A lone tyrosine stands among the leucines and charged side chains of a mostly helical site on the FAD assembly factor SdhE, from a Candidatus Competibacteraceae bacterium. The binder facing it is an antibody Fv. Every structure here, and every gain or loss in binding, is a prediction rather than a measurement.

Target: MKELDLLTLGYLERHYAAASAEERQAFAELLELQDPVLMSYMVGRATPAEPITAKVVNVMRTLLNDADAS

Starting antibody: VH: QVQLQESGPGLVKPSETLSLTCTVSGFSGRNSFWSWIRQPPGKGLEWIGYISRSGVTGFHSPLKSRVTISVDTSKNQFSLKLSSVTAADTAVYYCAKYVFSLSSSSGALVPRIYWGQGTLVTVSS VL: DIQMTQSPSSLSASVGDRVTITCRASENIHGFLAWYQQKQGKAPKLLLYAASNLKDGVPSRFSGSGSGTDYTLTISSLQPEDFATYFCQHHGSPASTFGQGTKLEIK

Structure prediction before any mutation:
């Protein structure tokens, strides 16, 4: 799914290297989700229960909004 | 085991388009990207660009205007086209797979590159 | 694109010597620096990743260090099989860039 690939790349390029070990782990786990589940987090239909994962999702949501504005 | 094999013409005329194909073992995983890298004889490695399985691309800025990378998941292939070649484009061309895997010991993504054999492309009249 | 600058471009050394090669990034790469060894006519071989992590099967005489923009590959006691070209690589994203290489030759 192109949208999820763009979000993955955007996080890797802009955020991953400077993120905490816990945030890096959460991002890696998000990459393992099925596309419908991950997309539901990105569009705000669901939010992960784990606070660190929710923080990463919020960062990725900003990348989705930026891509839409472009 | 990750498998990559380059194919295409070894000789290309100046001003024409260099065209290469890489046959891969598959296009699975959101954490994988497929790349072209080249090395002119006696010189360093130059990353050309990547493609995701869904077709999202990124390119080395100096080459961007001349490069097309595409993927055909039904054939397990991705391709490089480099237009308007000159002798400076003579190089060994590698296809590669770039994988971000989770490290069980550190809990962090560990980027890895798996290389093809490489194929020499000579630009000559 | 992140620029990677290696030094020296070539180096002569003898078996048993300690050798140091440096790599500088144009911006902070947060330790996402790999080192490769390449022998004539072959694809590059990964030695280290994430600045200091030794790939399985690579001899312990190879070590890496650095942070931010400045990184170092060290070979503590050079062996005959270590004469090759060495490259650094930024690997923080699929948009990987390489240093120009350091040719290590026998003295």

Numbering is sequential along each chain. The prefixes H: and L: mark the antibody's heavy and light chains, and unprefixed numbered residues belong to the target. Each mutant is compared with the parent sequence, the best design up to that point.

## Mutant 1

The changes are H:Arg30 to Trp, H:Gly107 to Ser and L:Ala95 to Lys. The arginine, in CDR-H1, pairs with Asp35, hydrogen-bonds to the backbone of Leu31 and Leu33, and lies against Leu4, Leu31 and Leu38. The glycine grazes Gln25; the alanine has no lasting contact.

The mutant ranks lower and cannot be placed reliably. Losing the arginine's charge is a plausible cause, though not an isolated one.

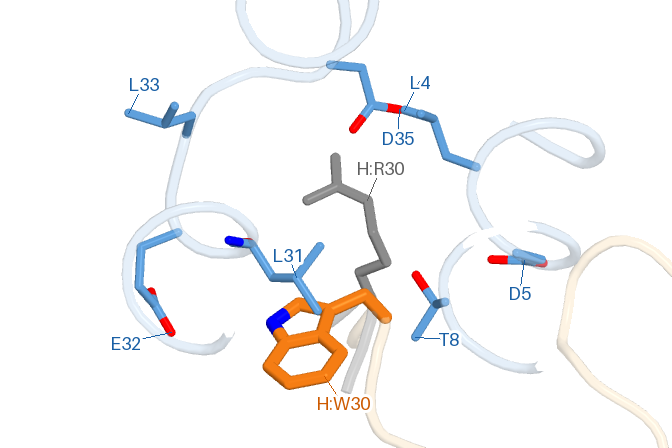
H:Arg30 to Trp near Leu31, Leu33 and Asp35, with the old side chain gray, the new one orange and target residues blue. Throughout, dashed lines are the polar contacts of just the one model drawn; only those that persist from model to model count as bonds in the text.

## Mutant 2

H:Tyr50 to Glu, H:Ser54 to Asp and L:Ser93 to Trp come together. The tyrosine rests on Leu9, H:Ser54 hydrogen-bonds to Asp5 beside Met1 and Lys2, and L:Ser93 meets Glu13.

This combination ranks far lower, with no dependable pose. New carboxylates beside greasy Leu9 and acidic Asp5 could both be costly.

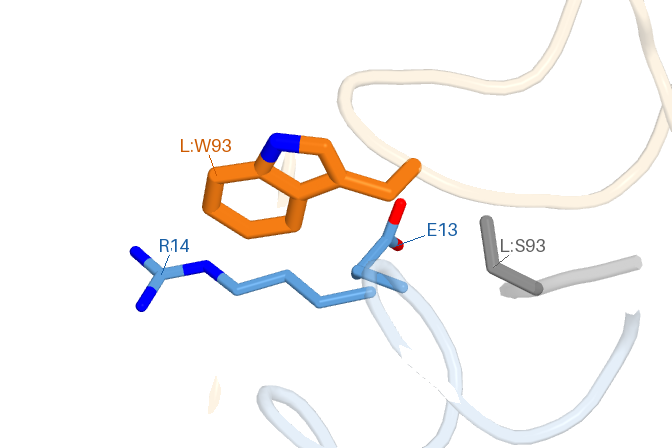
L:Ser93 to Trp near Glu13 and Arg14, with the mutant laid onto the parent's pose.

## Mutant 3

Here the changes are H:Arg30 to Gln, H:Leu102 to Tyr and H:Leu109 to His. In CDR-H3, H:Leu102 brushes Gln25 and Ala28, while H:Leu109 nestles against Tyr16, Phe27 and Ala28, its backbone hydrogen-bonded to Tyr16.

The result ranks lower, and its placement is uncertain. Glutamine cannot keep the Asp35 salt bridge, and histidine may be too polar for the aromatic patch.

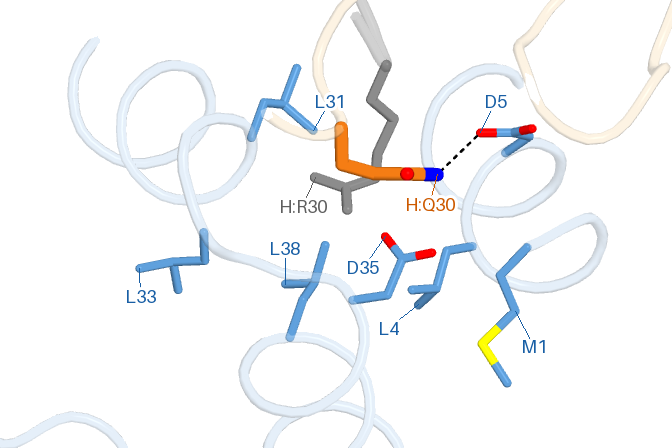
H:Arg30 to Gln near Leu31, Leu33 and Asp35.

## Mutant 4

L:His30 to Ile alters a CDR-L1 residue lying against Ala17 and Ala18.

The mutant ranks level with the parent, which is retained. Isoleucine contacts Tyr16 and Ala17, but L:Phe32 leaves Arg24 and H:Val56 leaves Leu9. Gains and losses seem to cancel.

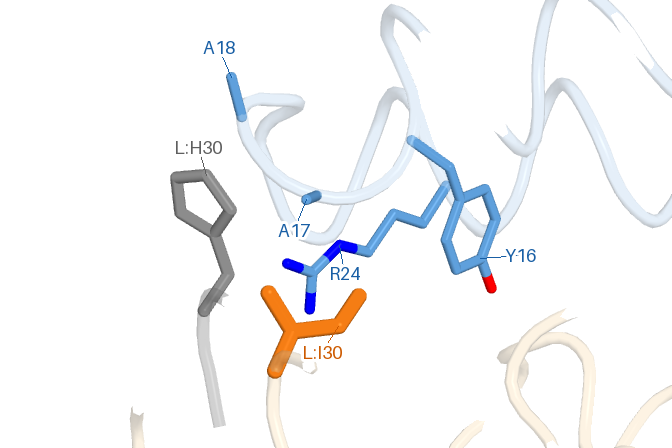
L:His30 to Ile near Tyr16, Ala17 and Ala18.

## Mutant 5

H:Ser52 to Arg replaces a CDR-H2 hydroxyl that hydrogen-bonds to Asp5.

This single change ranks far lower, leaving no trustworthy pose. Although its charge complements aspartate, arginine is probably too long for a spot where serine already reaches the target.

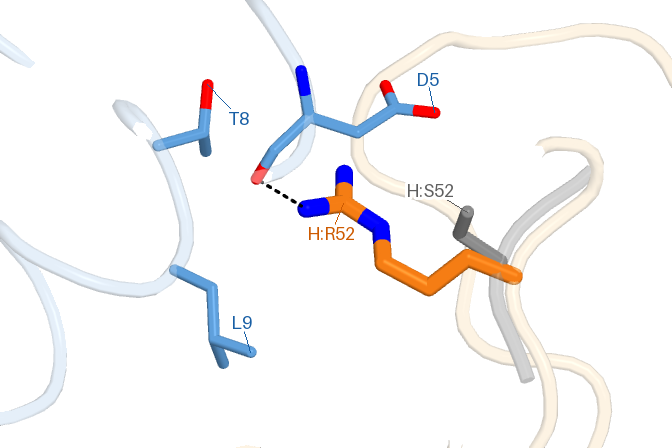
H:Ser52 to Arg near Asp5, Thr8 and Leu9.

## Mutant 6

H:Ser52 to Thr is paired with H:Leu102 to Lys. The serine bonds to Asp5, and the leucine only skims Gln25 and Ala28.

The pair ranks higher and becomes the parent. Threonine preserves the hydrogen bond, lysine lies along Ala28 and forms a salt bridge with Glu29, and H:Asn31 now reaches Leu31. The added charge pair may help, but neither change is tested alone.

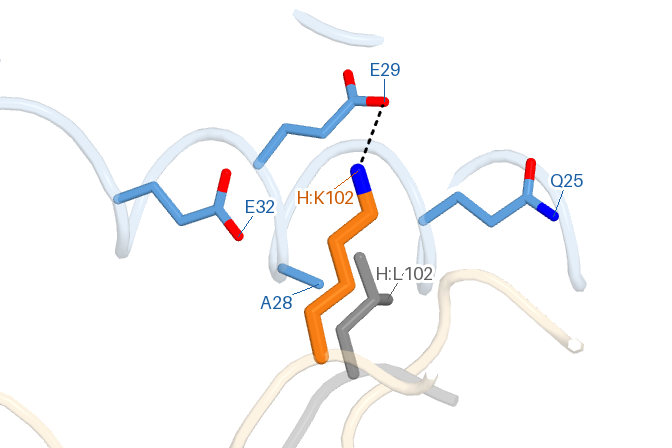
H:Leu102 to Lys near Ala28, Glu29 and Glu32.

## Mutant 7

H:Asn31 to Lys and L:Pro94 to His alter residues touching Leu31 and Leu9, respectively.

The mutant ranks lower, with an unresolved binding mode. Larger polar groups may suit these leucines poorly, and removing proline could loosen CDR-L3.

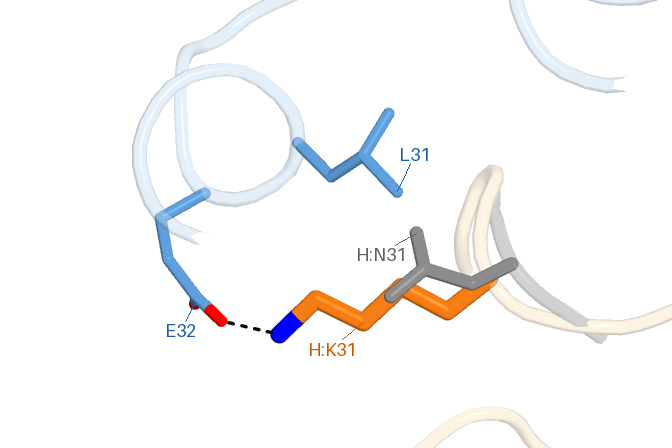
H:Asn31 to Lys near Leu31 and Glu32.

## Mutant 8

L:Gly92 to Ala adds a methyl group where CDR-L3 passes lightly over Leu12.

It ranks lower. Alanine makes only glancing contact with Leu12 and Ala17, which does not explain the drop. The loop may need glycine's backbone freedom.

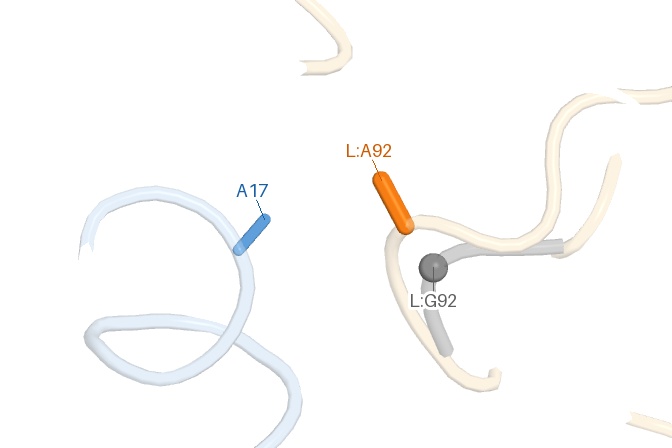
L:Gly92 to Ala near Ala17.

## Mutant 9

H:Arg30 to Ser and H:Asn31 to Gly shorten neighbors that both touch Leu31, the arginine also holding Asp35 and the target backbone.

Together they rank far lower, and no convincing pose emerges. The shortened residues presumably cannot reach those partners.

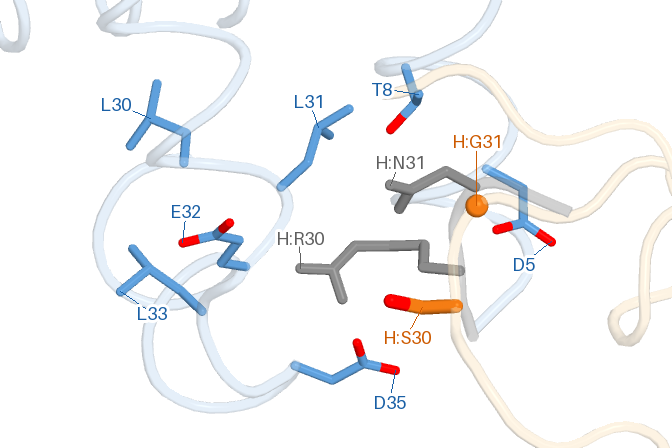
H:Arg30 to Ser and H:Asn31 to Gly near Leu31, Leu33 and Asp35, with the mutant laid onto the parent's pose.

## Mutant 10

H:Arg30 to Ile changes only the residue linked to Asp35 and the backbone of Leu31 and Leu33.

The mutant ranks lower. Isoleucine merely brushes Asp5, and H:Asn31 loses Leu31. This isolates the arginine's value and suggests that, despite the surrounding leucines, hydrophobic bulk cannot replace its polar bonds.

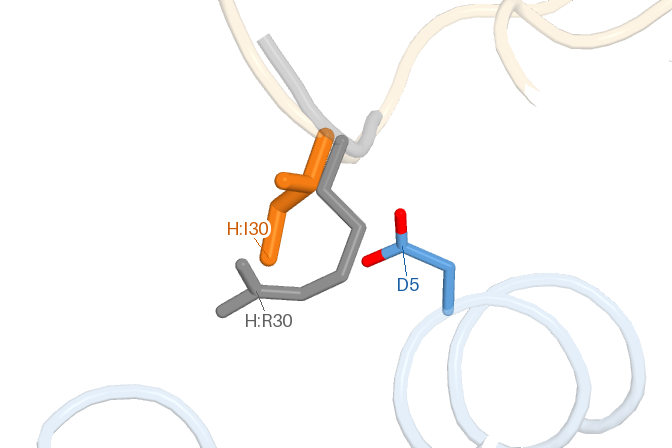
H:Arg30 to Ile near Asp5, with the parent laid onto the mutant's pose.

## Mutant 11

The changes are H:Arg30 to Leu, H:Phe33 to Arg and H:Ser54 to Arg. These residues engage Asp35, Leu9 and Asp5, respectively.

Far lower is how this mutant ranks, and its docking is unreliable. Removing the salt bridge, putting charge against Leu9 and crowding Asp5 could each contribute.

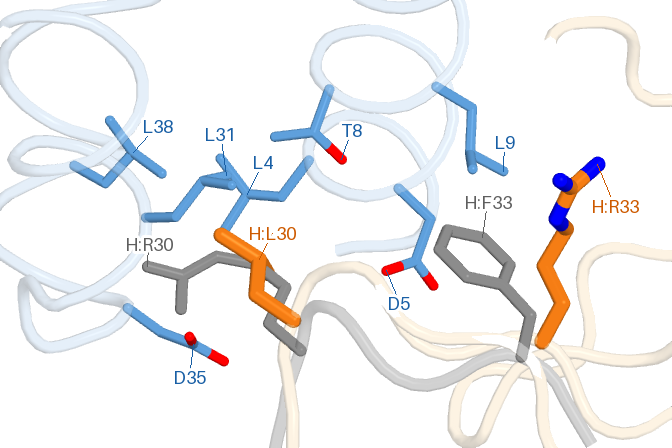
H:Arg30 to Leu and H:Phe33 to Arg near Leu9, Leu31 and Asp35.

## Mutant 12

H:Phe33 to Lys, H:Lys102 to Val and L:Phe32 to Tyr are combined. H:Phe33 covers Leu9, the lysine pairs with Glu29, and L:Phe32 contacts Tyr16, Ala17 and Arg24.

The trio ranks far lower, without a credible pose. Charge beside Leu9 is again suspect, as is losing the Glu29 pairing; the added hydroxyl cannot be judged separately.

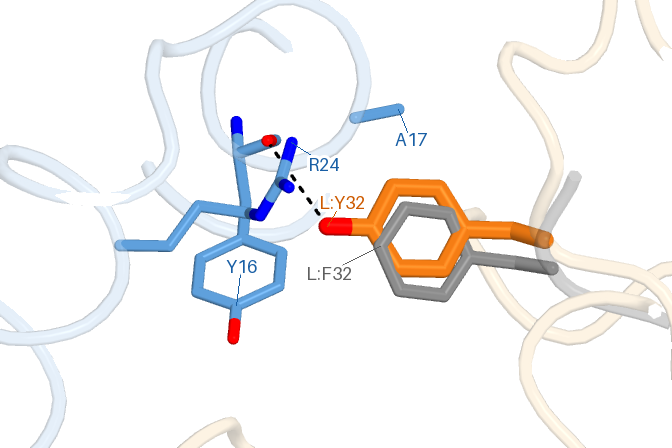
L:Phe32 to Tyr near Tyr16, Ala17 and Arg24.

## Mutant 13

H:Ala108 to Glu lengthens a CDR-H3 residue in faint contact with Tyr16, Arg24, Gln25 and Ala28.

The mutant ranks higher and is carried forward. Glutamate lies against Arg24 and forms a salt bridge with it, the likely source of the gain.

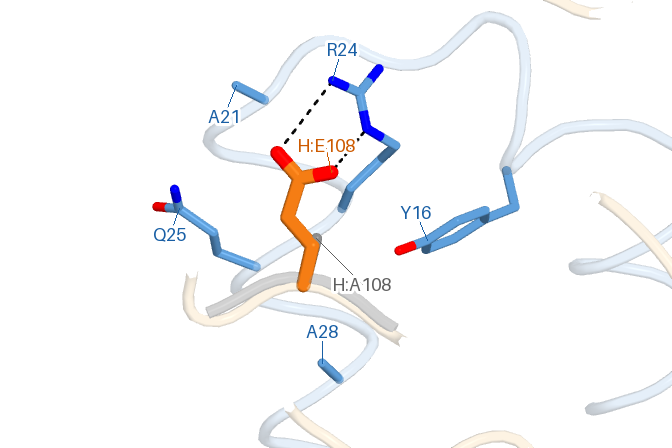
H:Ala108 to Glu near Tyr16, Arg24 and Gln25.

## Mutant 14

H:Phe33 to Leu exchanges the ring resting on Leu9 for a branched aliphatic group.

This ranks higher, giving a new parent. Leucine keeps the Leu9 contact, while L:Pro94 takes over from L:Ser93 against Glu13. A smaller side chain that stays nonpolar may let the surfaces settle together better.

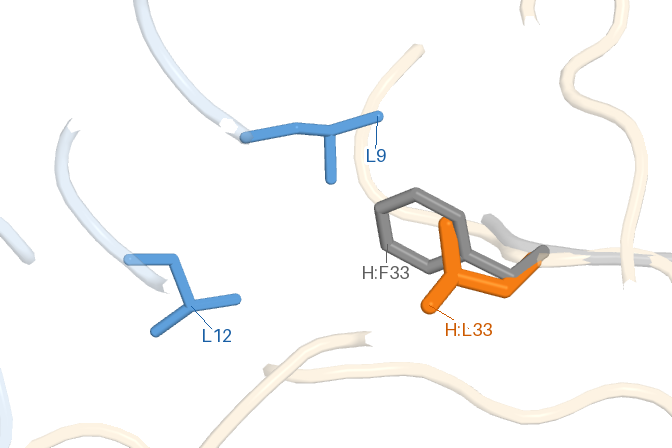
H:Phe33 to Leu near Leu9 and Leu12.

## Mutant 15

The changes are H:Tyr98 to Leu, L:His30 to Ile and L:Ser93 to Val. The tyrosine has no persistent target contact, the histidine meets Ala17 and Ala18, and the serine grazes Leu12 and Glu13.

The mutant ranks higher, and all three changes are kept. Valine sits against Leu12 and Glu13, and isoleucine against Tyr16, Ala17 and Arg24; H:Leu98 makes no steady contact. L:Phe32 gives up Ala17 and Arg24, and L:Pro94 gives up Leu9. Better nonpolar packing is a possible reason, but credit cannot be assigned, and the isoleucine alone was neutral in an earlier parent.

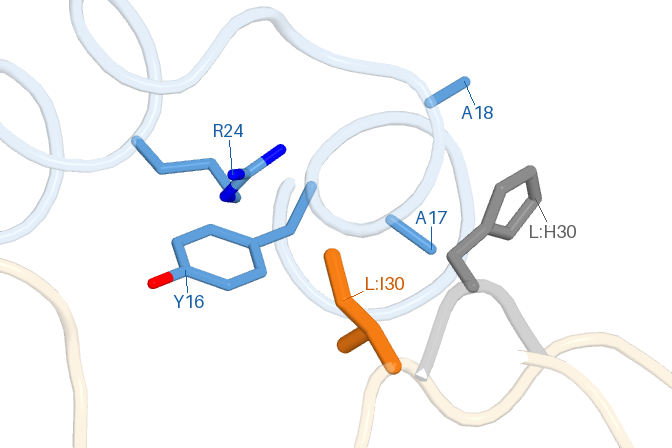
L:His30 to Ile near Tyr16, Ala17 and Arg24.

## Mutant 16

H:Arg30 to Met accompanies L:Phe32 to Val. The arginine still holds Asp35 and the nearby backbone, and the phenylalanine leans on Tyr16.

The pair ranks far lower. Methionine just reaches Asp5, valine just reaches Ala17, and L:Ile30 also loses Tyr16. Two separate parts of the interface appear to loosen at once.

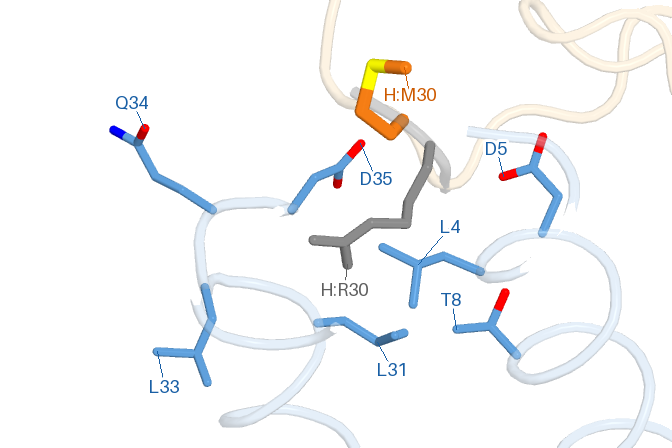
H:Arg30 to Met near Asp5, Leu31 and Asp35.

## What the target wants

The best design is mutant 15, which ranks far higher than the start and has a confidently predicted interface.

Final antibody: VH: QVQLQESGPGLVKPSETLSLTCTVSGFSGRNSLWSWIRQPPGKGLEWIGYITRSGVTGFHSPLKSRVTISVDTSKNQFSLKLSSVTAADTAVYYCAKLVFSKSSSSGELVPRIYWGQGTLVTVSS VL: DIQMTQSPSSLSASVGDRVTITCRASENIIGFLAWYQQKQGKAPKLLLYAASNLKDGVPSRFSGSGSGTDYTLTISSLQPEDFATYFCQHHGVPASTFGQGTKLEIK

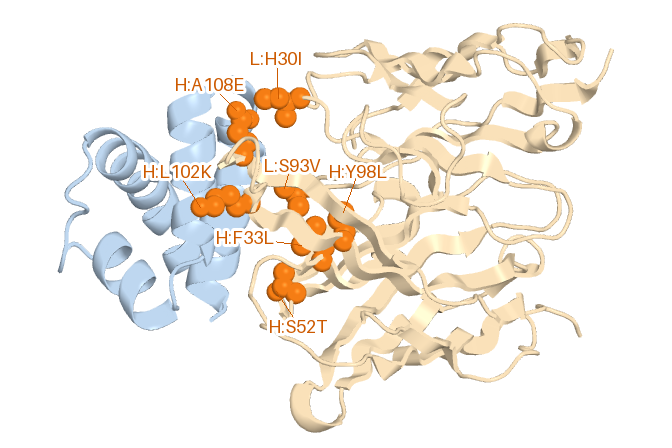
The whole final complex, with the target pale blue, the binder pale orange and side chains that differ from the start as orange spheres.

The predictions favor well-placed charges around a nonpolar center. Arginine at H:30 serves Asp35 and the backbone of Leu31 and Leu33, and every mutant lacking it ranks lower. Glutamate at H:108 answers Arg24. Lysine at H:102 lies by Glu29 and Glu32, although its salt bridge is absent from the final model. Asp5 is best met by small hydroxyl side chains at H:52 and H:54.

In the center, the models favor H:Leu33 and H:Tyr50 on Leu9, H:Phe100 and L:Val93 on Leu12, and H:Leu109, L:Ile30 and L:Phe32 around Tyr16. Of these, only H:Leu33 is shown to help by a single change.

The predictions argue against replacing H:Arg30, putting arginine at H:52 or adding a methyl at L:Gly92. Less certainly, since the evidence comes from combined changes, they also disfavor charge against Leu9 and smaller or more polar residues beside Tyr16.